Binding an arginine-rich site on a helix-turn-helix protein

Arginine poses a double problem for a binder: its charged tip seeks acids and hydrogen-bond acceptors, while its long stem packs against nonpolar groups. The site here, on a DNA-binding helix-turn-helix protein from Eubacteriales, mixed helical arginines with hydrophobic side chains and exposed loop backbone. The binder was an antibody Fv, numbered sequentially along each chain. All structures and binding effects described here were computed, not measured.

Target: MFSVELKKLRTEYGLTQAELARRLGISASAVGMYEQGRREPDSELLARLARMFHVSTDVLLGIREEPQAQQEVNTVIDRFTNILKNQQGLMFNGAPLSEADREKIVNAIRVAAAIAIPEEGENDESKD

Starting design: VH: EVQLEESGPELVRPGTSVKISCKASGYTFTDYHIGWVKQRPGHGFEWIGDILPSNNFTTNNEKFRGKAILTADTSSSTAYMQLSSLTSEDSAVYFCARIPLYPSYMDYWGQGTSVTVSS VL: DIVLTQAAFSNPVTLGASASISCRSSKSLERPKGNTFLYWYLQKPGQSPQLLIYQVSNRASGAPDRFSGSGSGTDFTLRISRVEAEDVGVYYCAQDMDDPYTFGGGTKLEIK

Co-folded model of the target and the binder:
């Protein structure tokens, strides 16, 4: 979580692990350990990173993702698939949709979403 | 307002040492690096090194290894640079400057400290 | 060490005209998916340097909007539109891509 966000931010800023370490006042090996998930940051390091990258500590810890990306596609897809699964009496071209047809449509939508959106079944995992 | 106030001019003899101070105010001293640069007429600027006061982490230009030692005192919000074994080539104006964690630009500068090494 | 090369003097300009100052790096200052590590400072006569431009083209706080930066790779330019008398001084490019951080030799702005 933190390890993934740290590596993402460092790479986006075009910094090597050694350069990031220099800016933070720690060793390059410590940066490596953080990015491997072998070491957890303390509050002082999180504050430095938040100032350095102009992000909140929640973003660094992976607690909060960009709300608009979550709200746009996944929310719309979830609403639509819930309608398909749960509505009684749905018709298509004048014929009732069978349960098998509904499942095929839901599966097709899920596959299209998985192809089009960065595949993070983790969004579904975070709902646990 | 952010201010960096350097110590006054120094006239010193070859072979001695000098310690230049840089007192910071108007911001949280431990949140920024303090960098040091040397300016000689006709030679432009040379980066000496920088220090992060919160843990005294230093990064030095290898050219100045053994010449310049950077320290910081968080209780007085003051950074120091000690120049040792002075020669005429150390005669210059020395600036301290504030450096964000990223990017490493020098956003506020001290007024400069003139060091003159005369035999 | 990365060497930044500047001409010692700009082409002379009249007040109100545009000026350009060049900086050439011995090594590319940009990374494939990162920022470009070039900065511009102005030192006016008798003063400490001041930051004008960071990361090629971003104006620092307090820098007039007549200053702009451009360039990529090894070749960079600072442009000054509508040169004013207070723009007189020496302009330095600088890089923080590799240790040691280095400065160009400075370009003195000349007004006719």
């Amino acid at each position: 979580m933190f390890s993934v966000e740290l590596k993402k931010l460092r790479t986006e800023y075009g910094l090597t692990q050694a350069e990031l370490a220099r800016r933070l006042g720690i060793s390059a090996s410590a940066v490596g350990m953080y990015e491997q998930g072998r070491r957890e940051p303390d509050s002082e390091l999180l504050a430095r990173l938040a100032r350095m990258f102009h992000v909140s500590t929640d973003v660094l810890l992976g607690i909060r993702e960009e709300p608009q990306a979550q709200q746009e596609v996944n929310t719309v897809i979830d609403r639509f698939t819930n309608i398909l699964k749960n509505q009684q009496g749905l018709m298509f071209n004048g014929a009732p949709l069978s349960e098998a047809d509904r499942e095929k449509i839901v599966n097709a939508i899920r596959v299209a979403a998985a192809i089009a959106i960065p595949e993070e079944g983790e969004n579904d995992e975070s709902k646990d | 307002e952010v201010q960096l106030e350097e110590s006054g001019p120094e006239l010193v003899r070859p072979g001695t040492s000098v310690k230049i101070s840089c007192k910071a105010s108007g911001y949280t001293f431990t949140d920024y690096h303090i960098g040091w640069v040397k300016q000689r007429p006709g030679h432009g600027f040379e980066w000496i090194g920088d220090i992060l006061p919160s843990n005294n982490f230093t990064t030095n230009n290898e050219k100045f290894r053994g010449k310049a030692i950077l320290t910081a005192d968080t209780s007085s919000s003051t950074a120091y640079m000690q120049l040792s074994s002075l020669t005429s080539e150390d005669s210059a104006v020395y600036f301290c400057a504030r450096i964000p964690l990223y990017p490493s630009y020098m956003d506020y500068w001290g007024q400069g400290t003139s060091v003159t090494v005369s035999s | 060490d990365i060497v930044l090369t500047q001409a010692a003097f700009s082409n002379p300009v009249t007040l109100g005209a545009s000026a350009s100052i060049s900086c050439r790096s011995s090594k590319s200052l940009e990374r494939p998916k990162g920022n470009t590590f070039l900065y511009w400072y102005l030192q006016k006569p008798g003063q400490s340097p001041q930051l004008l431009i960071y990361q090629v083209s971003n104006r620092a706080s307090g820098a007039p909007d007549r200053f702009s930066g451009s360039g990529s790779g090894t070749d960079f330019t600072l442009r000054i539109s509508r040169v004013e008398a207070e723009d007189v001084g020496v302009y330095y490019c600088a890089q923080d891509m590799d240790d040691p951080y280095t400065f160009g030799g400075g370009t003195k702005l000349e007004i006719k």

At the start, heavy-chain D31, heavy-chain D50 and light-chain D96 formed salt bridges with target R51, R22 and R23, respectively. Heavy-chain L101 and Y102 both lay against target M52.

Trial 1. The light chain received R to Q at position 59, a CDR-L2 residue with no stable target contact. The call was that predicted binding was flat, and the starting design remained the running best. The glutamine made no lasting contact either, although the pose shifted and the backbone of heavy-chain L101 gained a hydrogen bond to target R23.

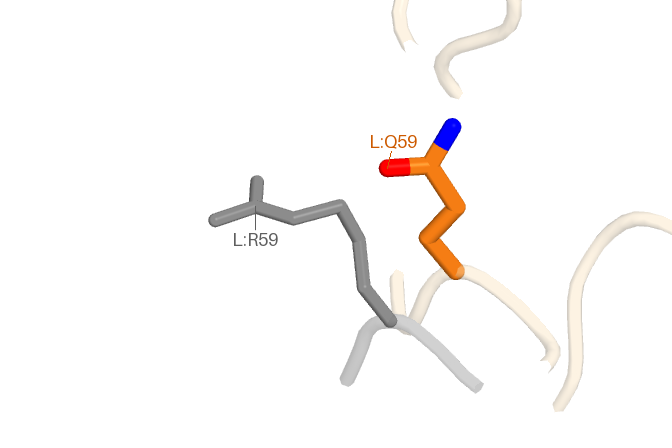
Light-chain R to Q at position 59, with the old side chain gray and the new one orange; target residues, blue when present, are too distant to appear. Only one of the repeated predictions is pictured each time, with dashes for its possible hydrogen bonds; the text follows the consensus of the predictions, so the two can differ.

Trial 2. The mutation was L to Q at heavy-chain position 101, in CDR-H3, where leucine rested against target R48 and M52. It rendered the modelled binder far less sticky and was dropped. No reliable pose emerged, but a polar amide was probably a poor substitute for a sizeable hydrophobic group beside a methionine.

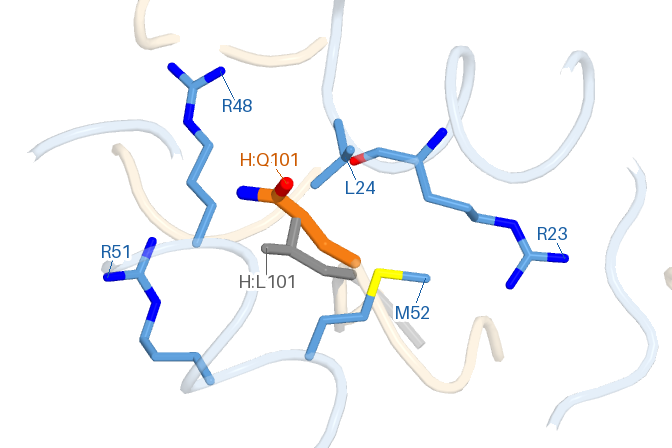
Heavy-chain L to Q at position 101, with target R23, R48, R51 and M52.

Trial 3. In CDR-L3, D to Q at light-chain position 99 neutralized a residue that only grazed target R22. Modelled in complex, the variant seemed no different as a binder and was not kept. Glutamine grazed the same arginine, while heavy-chain D50 lost its salt bridge to it, suggesting that this bridge contributed little.

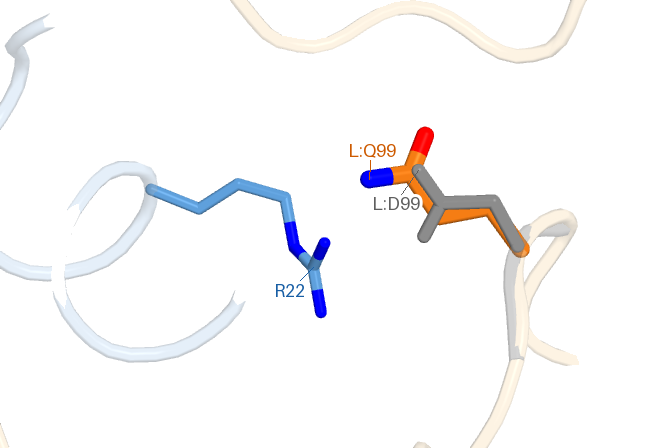
Light-chain D to Q at position 99, with target R22.

Trial 4. L to W at heavy-chain position 101 enlarged the residue lying against target R48 and M52. Predicted binding was level, so leucine stayed. Tryptophan contacted target Y13, M52 and F53, hydrogen-bonded to the M52 backbone, and used its own backbone to bond to target R23. Losses may have offset these gains: heavy-chain S54 gave up a hydrogen bond to target R48, and heavy-chain Y102 left target M52.

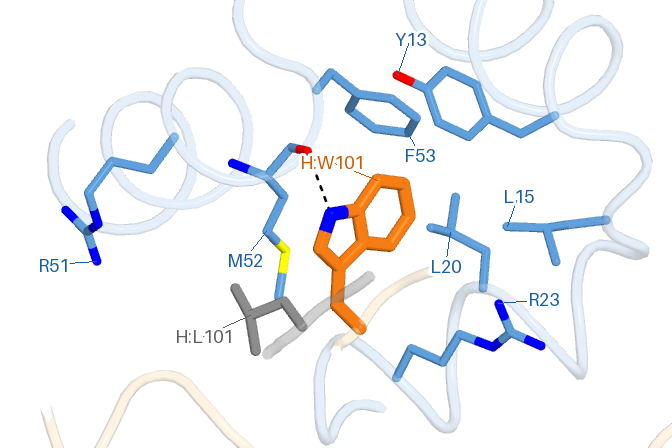
Heavy-chain L to W at position 101, with target Y13, R23, M52 and F53.

Trial 5. Two mutations came together: P to Y at heavy-chain position 103 (CDR-H3) and K to R at light-chain position 33 (CDR-L1). The proline had no persistent target contact, and the lysine brushed target T11, E12 and G14. The pair made the binder far less sticky in the prediction and was discarded. No dependable pose was found. The proline may have shaped its loop, but neither mutation was tested alone.

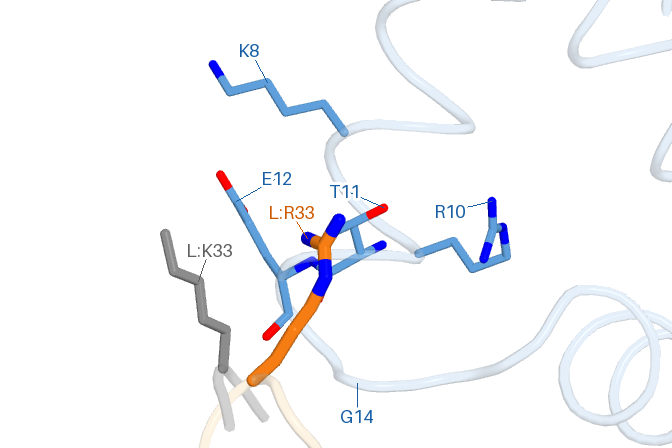
Light-chain K to R at position 33, with target T11, E12 and G14.

Trial 6. L to F at light-chain position 38 altered a CDR-L1 residue with no regular hold on the target. The modelled variant appeared to be a stronger binder and became the running best. Phenylalanine also stayed off the target, but the pose moved. Light-chain F37 now met target L15, light-chain D96 formed a salt bridge with target R22, and the heavy-chain L101 backbone hydrogen-bonded to target R23. The ring probably acted indirectly, by adjusting how the loops sat.

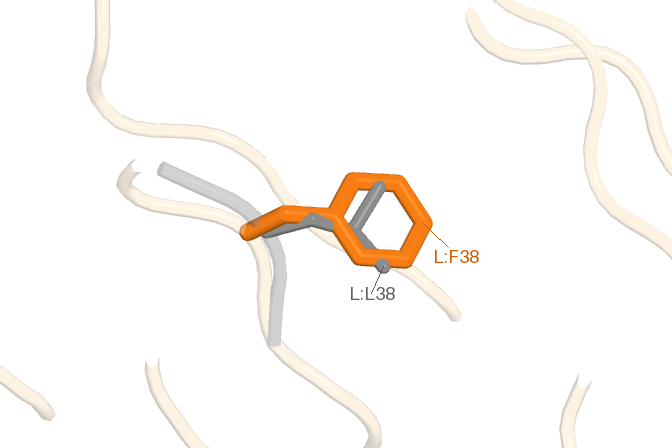
Light-chain L to F at position 38, with no target residue near enough to draw.

Trial 7. In CDR-H2, S to A at heavy-chain position 54 removed the hydroxyl from a residue that by now only skimmed target R48. Computed binding went up, and the alanine was carried forward. In a shifted pose, it lightly touched target E44 and R48. Such faint contacts did not explain the gain, though shedding a poorly partnered polar group may have helped.

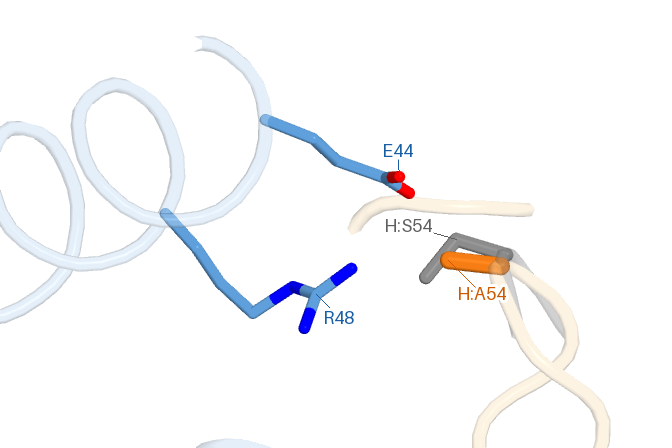
Heavy-chain S to A at position 54, with target E44 and R48.

Trial 8. R to Q at light-chain position 59, still without a firm target contact, was tried on the new running best. It left the modelled binder no more or less sticky and was not retained. The pose moved, but glutamine again found no partner, so this outlying charge seemed unimportant.

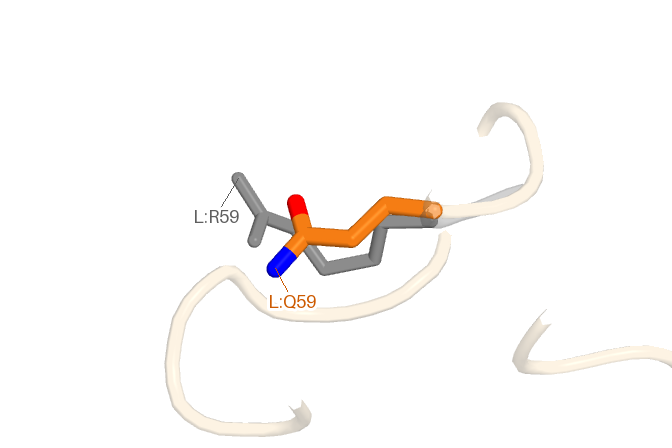
Light-chain R to Q at position 59, with no target residue in range.

Trial 9. The heavy chain received D to S at position 31 (CDR-H1) and S to D at position 104 (CDR-H3). The original aspartate lay against target R51 in a salt bridge, and the original serine rested on target R23. In the modelled complex, this variant seemed a far weaker binder, and it was set aside. No trustworthy pose was obtained, and this trial alone could not separate the two effects.

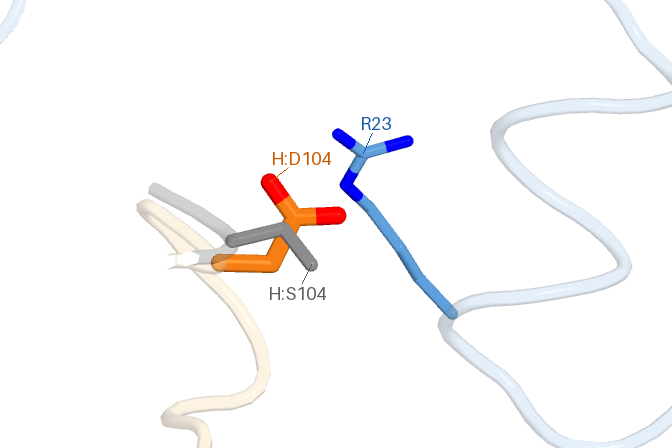
Heavy-chain S to D at position 104, with target R23.

Trial 10. L to P at heavy-chain position 101 replaced the leucine that contacted target R48 and M52 and whose backbone bonded to target R23. Predicted binding was sharply down, and leucine stayed. The pose was uncertain, but proline has a shorter reach and constrains the backbone, so it plausibly disturbed both interactions.

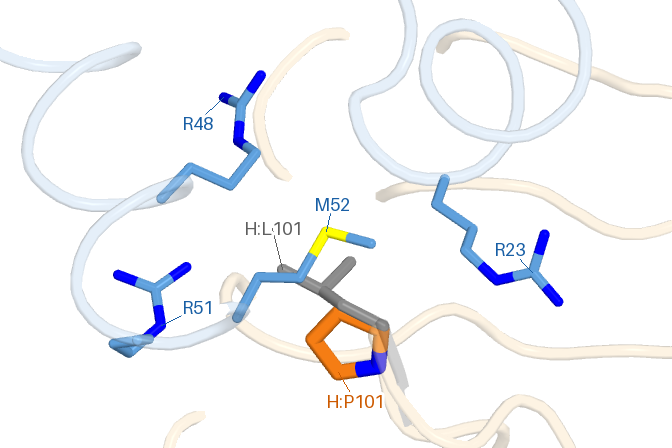
Heavy-chain L to P at position 101, with target R23, R48, R51 and M52.

Trial 11. A to G at heavy-chain position 54 trimmed the residue that brushed target E44 and R48. This rendered the modelled binder less sticky, so alanine was retained. Glycine had no stable contact, although heavy-chain Y102 settled against target R23 as the pose shifted. Alanine had now outperformed both serine and glycine, perhaps because a methyl group restrained the loop without adding polarity.

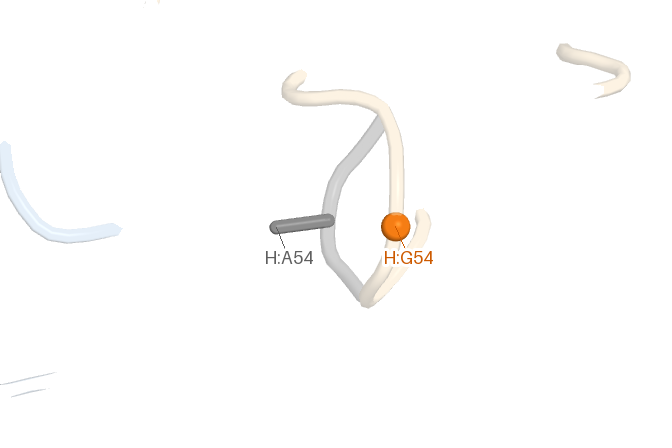
Heavy-chain A to G at position 54, with no target residue close enough to show.

Trial 12. F to I at heavy-chain position 57 replaced the CDR-H2 ring that covered target loop residues G25 and I26. As modelled, the variant looked a much weaker binder and was dropped. It could not be placed with confidence. Glycine leaves the target backbone exposed, and a flat ring probably fitted there better than a branched side chain.

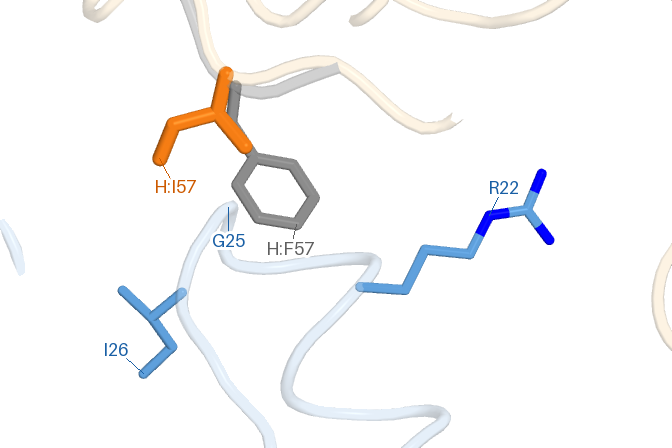
Heavy-chain F to I at position 57, with target R22, G25 and I26.

Trial 13. D to S at heavy-chain position 31, the salt-bridge partner of target R51, was now made alone. The prediction was that binding was flat, and aspartate stayed. In a shifted pose, serine still lay against that arginine, so the bridge appeared dispensable. By inference, the loss in trial 9 came from aspartate at heavy-chain position 104, alone or in combination, even with an arginine nearby.

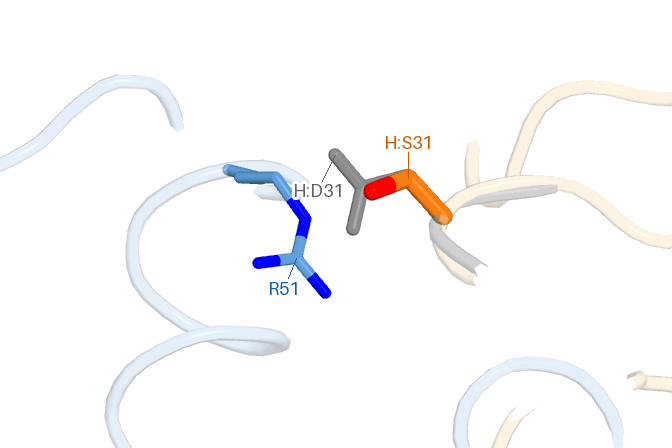
Heavy-chain D to S at position 31, with target R51.

Trial 14. N to Y at light-chain position 58 changed another CDR-L2 residue lacking a consistent target contact. The computed binder was about as sticky as before, and the running best stood. Heavy-chain Y102 gained contact with target R23, but the new tyrosine stayed unengaged, which probably explained the indifference.

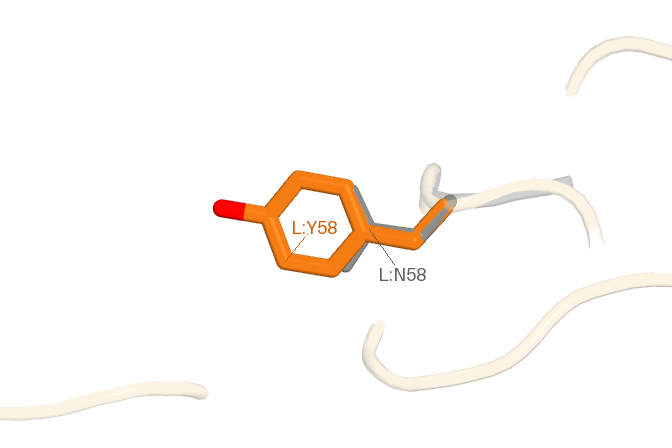
Light-chain N to Y at position 58, with no target residue within drawing distance.

Trial 15. F to Y at heavy-chain position 57 was paired with F to Q at light-chain position 37 (CDR-L1). The first phenylalanine covered target G25 and I26, and the second touched target L15. Modelled with the target, the variant seemed a stronger binder, and both mutations were kept. The pose shifted: tyrosine held the old contacts and added target R22, while glutamine had no lasting contact. Broader aromatic packing may have helped, but neither mutation could be credited separately.

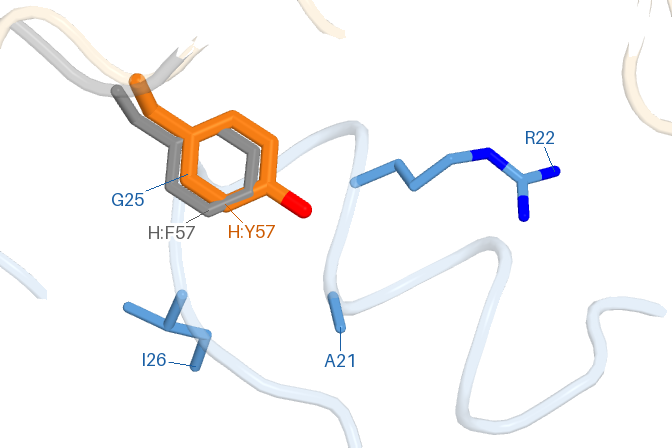
Heavy-chain F to Y at position 57, with target A21, R22, G25 and I26.

Trial 16. I to W at heavy-chain position 99 enlarged a CDR-H3 residue that just reached target R23. Predicted binding fell steeply, and isoleucine stayed. Tryptophan grazed target R22, which gained salt bridges to heavy-chain D50 and light-chain D96, but heavy-chain H33 lost its packing against target R23. The bulky ring probably disrupted the fit around that arginine by more than the new bridges could repay.

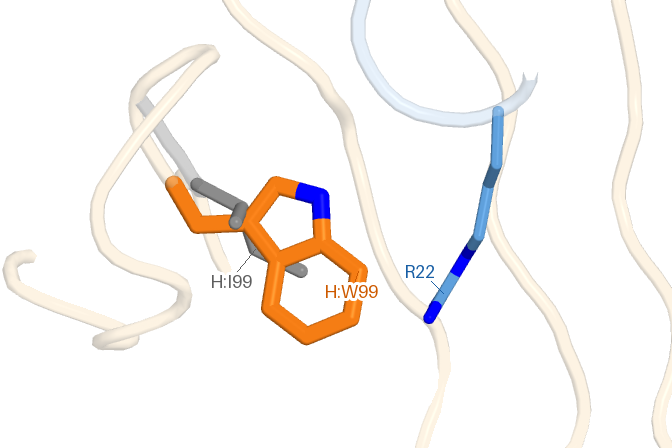
Heavy-chain I to W at position 99, with target R22.

The overall best was the design from trial 15. Its heavy chain carried S to A at position 54 and F to Y at position 57, and its light chain F to Q at position 37 and L to F at position 38. It was predicted to bind far better than the start, with moderate confidence in the modelled interface.

Final design: VH: EVQLEESGPELVRPGTSVKISCKASGYTFTDYHIGWVKQRPGHGFEWIGDILPANNYTTNNEKFRGKAILTADTSSSTAYMQLSSLTSEDSAVYFCARIPLYPSYMDYWGQGTSVTVSS VL: DIVLTQAAFSNPVTLGASASISCRSSKSLERPKGNTQFYWYLQKPGQSPQLLIYQVSNRASGAPDRFSGSGSGTDFTLRISRVEAEDVGVYYCAQDMDDPYTFGGGTKLEIK

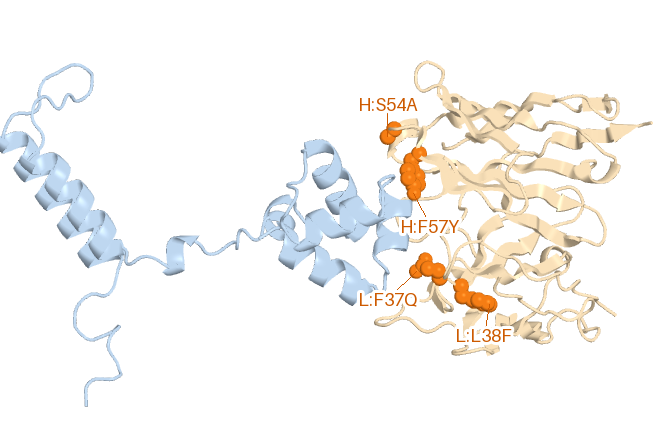
The final complex, with the target pale blue, the binder pale orange and the side chains that differ from the start as orange spheres.

The predictions favored a binder that combined nonpolar packing with backbone hydrogen bonds. On the heavy chain, this meant a sizeable hydrophobe at position 101 (leucine or tryptophan) against target M52, an aromatic ring at 57 over target G25 and I26, and alanine at 54. On the light chain, phenylalanine at 38 helped without a stable contact of its own, while glutamine at 37 was supported only alongside heavy-chain Y57.

Other contacts in the final model were never tested by mutation. Heavy-chain Y102 covered target Y13, L15 and M52, heavy-chain H33 and the P100 backbone hydrogen-bonded to target R23, and heavy-chain N55 bonded to the target G25 backbone. Light-chain R31 engaged target G14 and E19.

The predictions disfavored, on the heavy chain, glutamine or proline at 101, isoleucine at 57, glycine at 54, tryptophan at 99 and probably aspartate at 104. Despite the site's many arginines, salt bridges to target R22 and R51 appeared to matter less than a close fit.